Mutations in a minibinder against a bacterial MarR-type protein

The target was a bacterial protein containing a MarR-type helix-turn-helix domain, a fold common among transcriptional regulators.

Target sequence: MDTVENRSPFEHHVFLGILRVAETFTRSLTDMLRPFRLTLCQYSVLQALRDTETDGLKCREVGDQLISRDPDITRLLDRLEGRGFISRRREGVDRRVVRAHITAQGLDLLTTIDECVRDLHARCLGHLGHRELTTFSALLKATVEPS

The starting design was a helical minibinder of 68 residues.

Starting sequence: SPKEIAKEFVKEFEKFVEEIEKNGDEGVSREELRRLKIPLKALKRLSKIDAELAIDFYKHVMKELKKQ

Co-folded model of the target and the binder:
């Protein structure tokens, strides 16, 4: 009769493998962003604001869009605004609500980075075939949403 | 000025890529050439967006290329 201990080694190996891949890809993206003087969190904020470019995001909601759970969103937004990549405005009926918007300069920066990111993705995953990537994507989704 | 320096670095990198392209049989593959054109395009855009960032970008890229 099998025990619970005998079932875990393969799941453990896969779990650690995912962690190692995530760490490697995070480091690679962070290194690629370094010459642009962007952290991963700053890059994620700019991407989120591009996705909502007309409406912007309430500043209190920006943290919800981050992959990382960086606690100092206010300082992050101050730095991006100081570089001219975002603007913050009081909008709507409740003038206490401040929304962040990506600027034309911020959009241009993202456009510049997009090509470098596509090249990074190709270097990281391009050796895998279409069928392999399709299967991998489905398994990753099943892992996050097990229902 | 930072704008003038950035423009010179764009010209220098552009000449570097062009010379490699003209001498393409000196061990440089088509893939290696394409990977030089990516940072060149980035540098050209950065020089218009933020000259100081373009300068830092150029220095970083050239340092990495010399490691290879």
């Amino acid at each position: 009769m099998d025990t619970v201990e005998n079932r875990s080694p393969f799941e453990h190996h896969v779990f650690l493998g995912i962690l190692r891949v995530a760490e490697t890809f995070t480091r690679s993206l962070t290194d690629m962003l370094r010459p642009f003087r962007l952290t991963l969190c700053q890059y994620s904020v700019l991407q989120a604001l591009r996705d909502t470019e007309t409406d912007g995001l309430k500043c209190r909601e920006v943290g919800d869009q981050l992959i990382s759970r960086d606690p100092d969103i206010t300082r992050l937004l101050d730095r991006l605004e100081g570089r001219g990549f975002i603007s913050r405005r009081r909008e709507g009926v409740d003038r206490r609500v401040v929304r962040a918007h990506i600027t034309a300069q911020g959009l241009d920066l993202l456009t510049t980075i997009d090509e470098c990111v596509r090249d990074l993705h190709a270097r990281c995953l391009g050796h895998l075939g279409h069928r392999e990537l399709t299967t991998f994507s489905a398994l990753l989704k099943a892992t996050v949403e097990p229902s | 000025s930072p704008k003038e320096i950035a423009k010179e670095f764009v010209k220098e990198f552009e000449k570097f890529v062009e010379e490699i392209e003209k001498n393409g049989d000196e061990g440089v593959s088509r893939e290696e050439l394409r990977r030089l054109k990516i940072p060149l395009k980035a540098l050209k855009r950065l020089s218009k967006i933020d000259a100081e960032l373009a300068i830092d970008f150029y220095k970083h890229v050239m340092k990495e290329l010399k490691k290879q």

The site lay mostly on helices and comprised target residues R34 to R37, R83 and F85, and a stretch running from Q105 to R123. It combined nonpolar side chains (P35, F36, L109, C116) with acidic ones (D108, E115, D119) and several arginines. The binder faced it with helices 2 and 3 and the loop between them.

Every structure and binding outcome described here was computed, and none was measured. Each candidate was made from, and compared with, the best design up to that point, termed the incumbent. All mutations were in the binder.

1. The first candidate combined I38L and R45I in helix 2, where I38 had rested against target C116 and D119, and R45 against target T111 and T112. The variant was predicted to bind far worse and was discarded. No reliable placement on the target emerged. Isoleucine may have lacked the reach and polarity needed beside the threonines, but this candidate could not separate the two mutations.

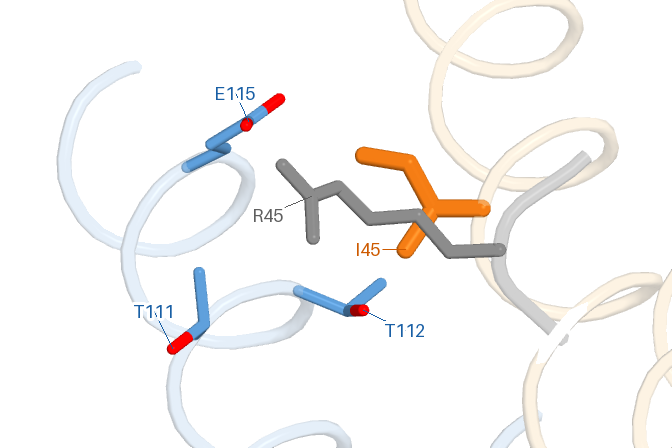
R45I near target T111, T112 and E115, with the old side chain in gray, the new one in orange and target residues in blue. Only one of the repeated predictions is pictured each time, with dashes for its possible hydrogen bonds; only those that persist from model to model count as bonds in the text.

2. K41Y replaced a helix 2 lysine that had formed a salt bridge with target E115. In the computational screen, it was predicted to strengthen binding, and the candidate became the incumbent. Y41 packed against E115, suggesting that a broad ring served better than an exposed, flexible ion pair. Elsewhere, binder R45 gained a hydrogen bond to the backbone of target D108 and binder H60 reached target R34, while binder L46 lost contact with target T112.

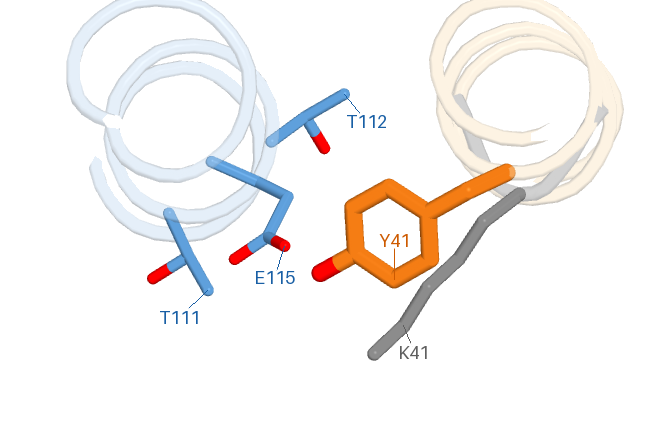
K41Y with target T111, T112 and E115.

3. H60Y altered a helix 3 histidine that had lain against target R34 and P35. With this mutation, the modelled interaction was weakened, and the incumbent was retained. Y60 kept P35 but lost R34, although binder L46 regained target T112. The larger ring may have fitted less well in this particular background.

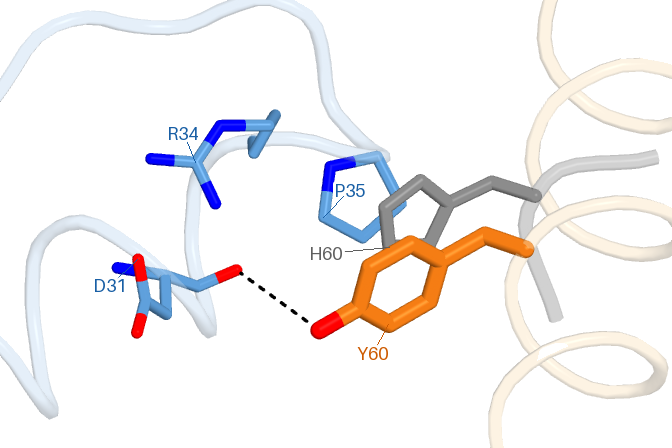
H60Y with target D31, R34 and P35.

4. L53Q and K67E were introduced together in helix 3. L53 had contacted target F36 and R37, whereas K67 had no stable partner on the target. The variant's predicted affinity sank far below the incumbent's, and it was set aside. The complex could not be modelled with confidence. A polar amide beside F36 was the likelier cause, although the charge reversal at position 67 could have contributed.

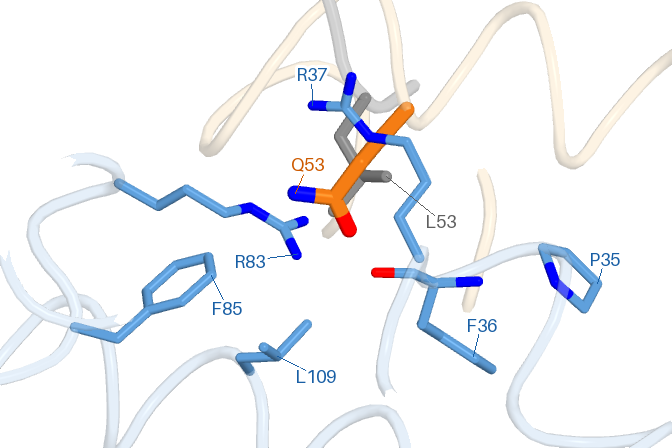
L53Q with target P35, F36, R37, R83, F85 and L109.

5. I49M changed a helix 2 isoleucine that had packed against target Q105 and D108 and hydrogen-bonded to Q105 through its backbone. Predicted binding worsened greatly, and the mutation was not kept. M49 touched target D108 and L109 but lost Q105 altogether, and binder H60 slipped away from target R34. The flexible methionine may have held this end of the helix less firmly.

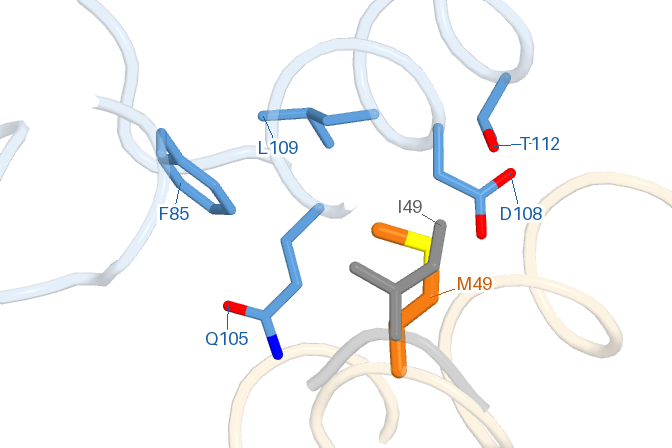
I49M with target F85, Q105, D108, L109 and T112.

6. I49F placed an aromatic ring at the same position, where isoleucine had met target Q105 and D108. The variant was predicted to bind better and became the incumbent, now carrying K41Y and I49F. F49 preserved those contacts, including the backbone hydrogen bond, and added target L109, while binder A42 settled against target F36. Since methionine had also reached L109, the advantage probably lay in a rigid ring that could do so without giving up Q105.

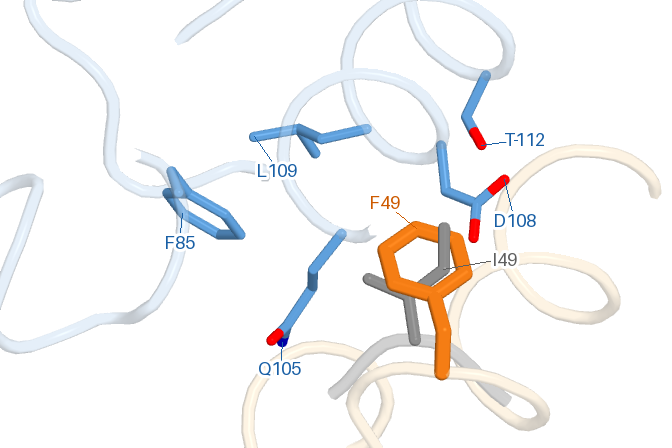
I49F with target F85, Q105, D108, L109 and T112.

7. R35L and F49M were combined in helix 2. Binder R35 had lain against target R123 despite their like charges, and F49 had spanned target Q105, D108 and L109. The screen predicted much weaker binding, so the incumbent stood. L35 only grazed target D119 and R123, M49 again lost Q105, and binder R45 lost its hydrogen bond to the target D108 backbone. Methionine's earlier result made it a plausible cause, leaving the effect of R35L unresolved.

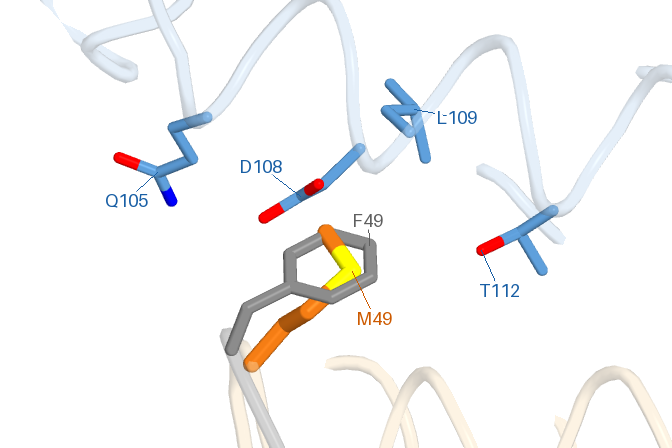
F49M with target Q105, D108, L109 and T112.

8. D50M replaced the aspartate in the loop between helices 2 and 3. D50 had formed a salt bridge with target R37 in the starting design, but in the incumbent it only brushed target F85 and Q105. The mutation severely undermined the computed interaction and was dropped. No dependable binding arrangement was found. Such faint contacts did not explain the loss, though aspartate may have helped shape the loop.

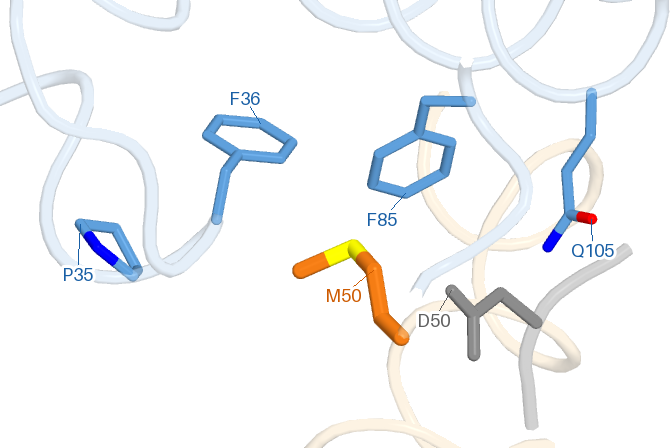
D50M, laid onto the earlier design's pose, with target P35, F36, F85 and Q105.

9. P39N in helix 2 was paired with H60Y in helix 3. P39 had made no lasting target contact, and H60 by then touched only target P35. The variant's predicted affinity rose above the incumbent's, and both mutations were carried forward. N39 also stayed clear of the target, while Y60 packed against target R34 and P35. Removing a proline may have relaxed helix 2. However, F49 had also arrived since H60Y was tried alone, so the gain could not be assigned to either mutation.

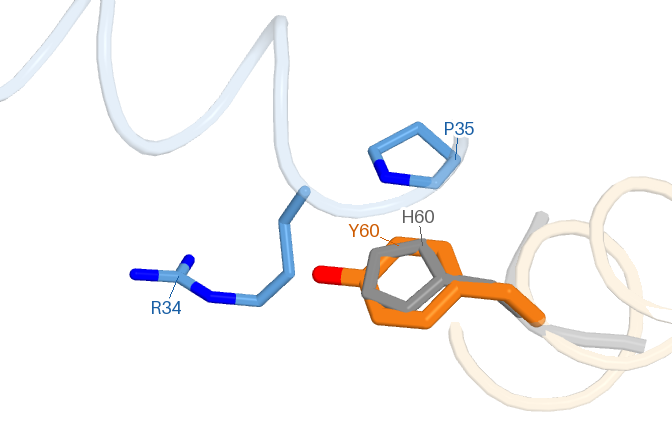
H60Y with target R34 and P35.

10. D50S shortened the loop aspartate, which in the new incumbent formed a hydrogen bond with target Q105. Modelled binding deteriorated sharply, and D50 was retained. The candidate could not be placed reliably on the target. Since neither a small polar residue nor a long nonpolar one had substituted for aspartate, the carboxylate itself probably mattered, whether for loop shape or for polar contacts.

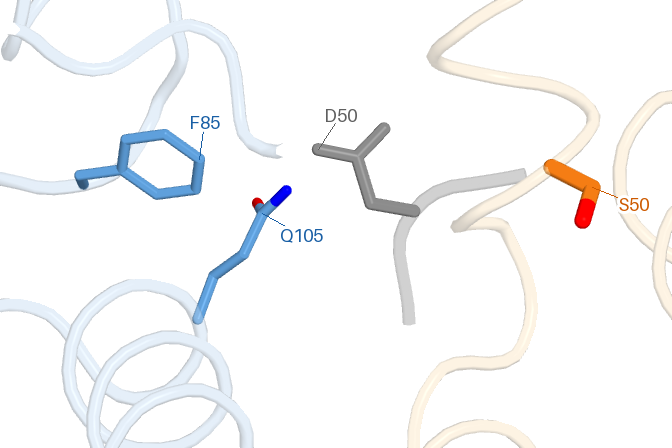
D50S, laid onto the earlier design's pose, with target F85 and Q105.

11. A42R enlarged a helix 2 alanine that had sat against target F36. The variant was predicted to bind far worse and was not adopted. Its position on the target was uncertain. Although target E115 and D119 lay nearby as possible charge partners, there was probably too little room for arginine where a methyl group had met the ring.

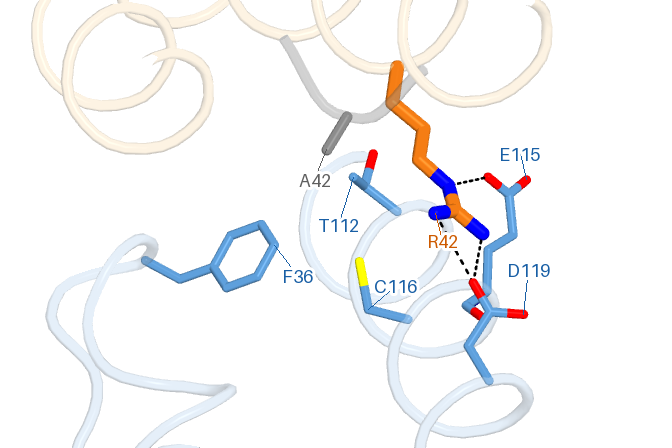
A42R with target F36, T112, E115, C116 and D119.

12. F49N in helix 2 was combined with F57M in helix 3. F49 had covered target Q105, D108 and L109, and F57 had covered target P35 and F36. In the screen, the pair was predicted to weaken binding greatly, and the incumbent remained. No credible complex was obtained. Removing both rings presumably cost much nonpolar packing, but their separate contributions were unknown.

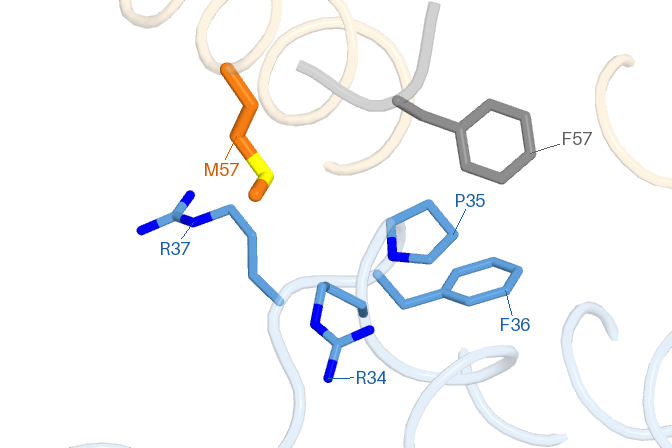
F57M, laid onto the earlier design's pose, with target R34, P35, F36 and R37.

13. L53F substituted a ring for the helix 3 leucine adjoining target F36 and R37. The predicted interaction was heavily compromised, and leucine was kept. F53 maintained both contacts and even added target L109, so the contacts alone did not account for the result. The bulkier side chain may have crowded a space that leucine already filled.

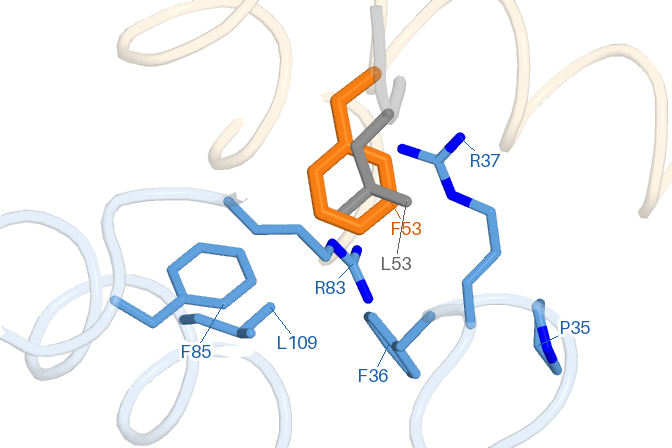
L53F with target P35, F36, R37, R83, F85 and L109.

14. I38L was tested alone, replacing the helix 2 isoleucine that lay on target C116 and D119. Predicted affinity stayed about level with that of the incumbent, which was not replaced. L38 kept both contacts and added target E115. This tolerance pointed to R45I as the likelier source of the loss in candidate 1, although the background had since changed.

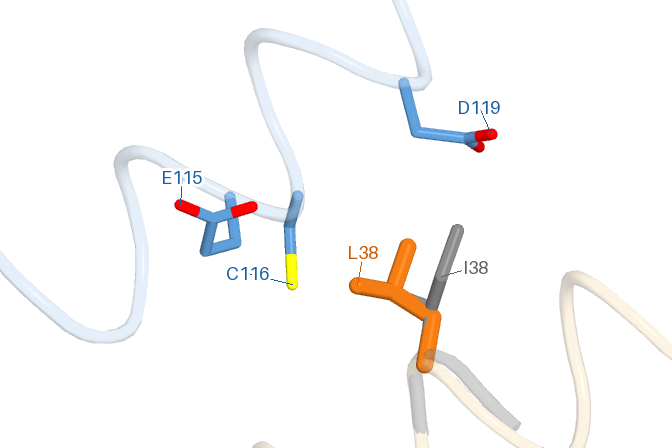
I38L with target E115, C116 and D119.

15. I38V shortened the same isoleucine beside target C116 and D119. Computed binding held at roughly the same strength, and I38 again remained. V38, like leucine, touched target E115, C116 and D119. This patch appeared to accept medium-sized aliphatic side chains with little regard for their exact shape.

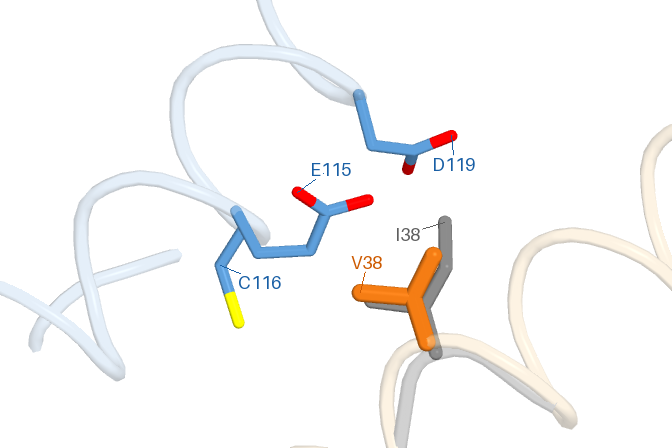
I38V with target E115, C116 and D119.

16. L53K put a positive charge in place of the helix 3 leucine that packed against target F36 and R37. The variant was expected to bind far worse and was discarded. The model gave no trustworthy placement. Lysine would have brought its charge close to both a nonpolar ring and an arginine. Together with the glutamine and phenylalanine candidates, this suggested that position 53 was selective for both size and nonpolar character.

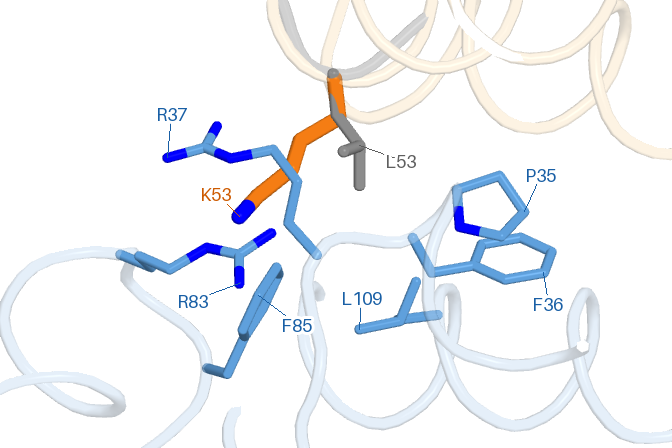
L53K, laid onto the earlier design's pose, with target P35, F36, R37, R83, F85 and L109.

17. E31R and R34I were made together in helix 2. Binder E31 had sat near the like-charged target D119, with which binder R34 had formed a salt bridge. The screen predicted weaker binding, and neither mutation was kept. Binder R31 made only marginal contact with target R123, as did binder I34 with target D119. The lost salt bridge was a plausible cause, but R31 also brought a positive charge near R123, and the effects were not separated.

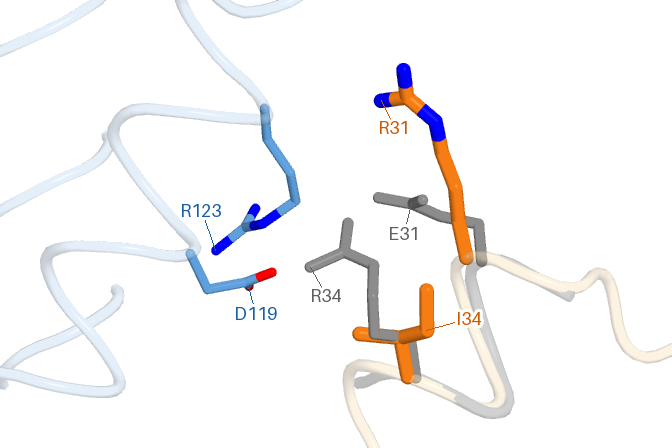
Binder mutations R34I and E31R with target D119 and R123.

The best design overall was candidate 9, which carried P39N, K41Y, I49F and H60Y. It was predicted to bind far better than the starting design, and its interface was modelled with confidence.

Final sequence: SPKEIAKEFVKEFEKFVEEIEKNGDEGVSREELRRLKINLYALKRLSKFDAELAIDFYKYVMKELKKQ

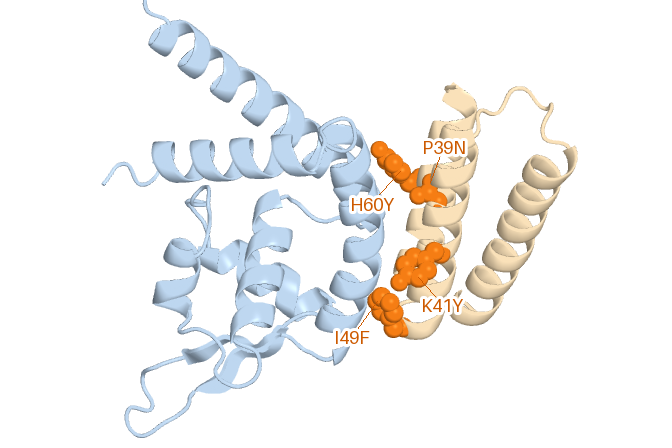
The final complex, with the target in pale blue, the binder in pale orange and side chains that differ from the start as orange spheres.

Overall, the predictions favored a closely fitted nonpolar surface around target P35 and F36, supplied by binder A42, L46, L53 and F57. Alanine suited position 42 and leucine position 53, while L46 and F57 were never varied alone. Aromatic rings were favored at binder position 41, against target E115, and at position 49, across target Q105, D108 and L109. Tyrosine at position 60, against target R34 and P35, was favored only in a background containing N39 and F49. Position 38 accepted isoleucine, leucine or valine.

The predictions also favored keeping the surrounding polar contacts, with the clearest evidence for binder D50 beside target Q105. In the final model, binder R45 engaged target D108 and T112, binder R34 and R35 paired with target D119, and binder D56 paired with target R37, although none of these four was tested singly. The computed results argued against methionine at position 49, arginine at 42, methionine or serine at 50, and bulkier or charged residues at 53, where even an added contact came with much weaker predicted binding.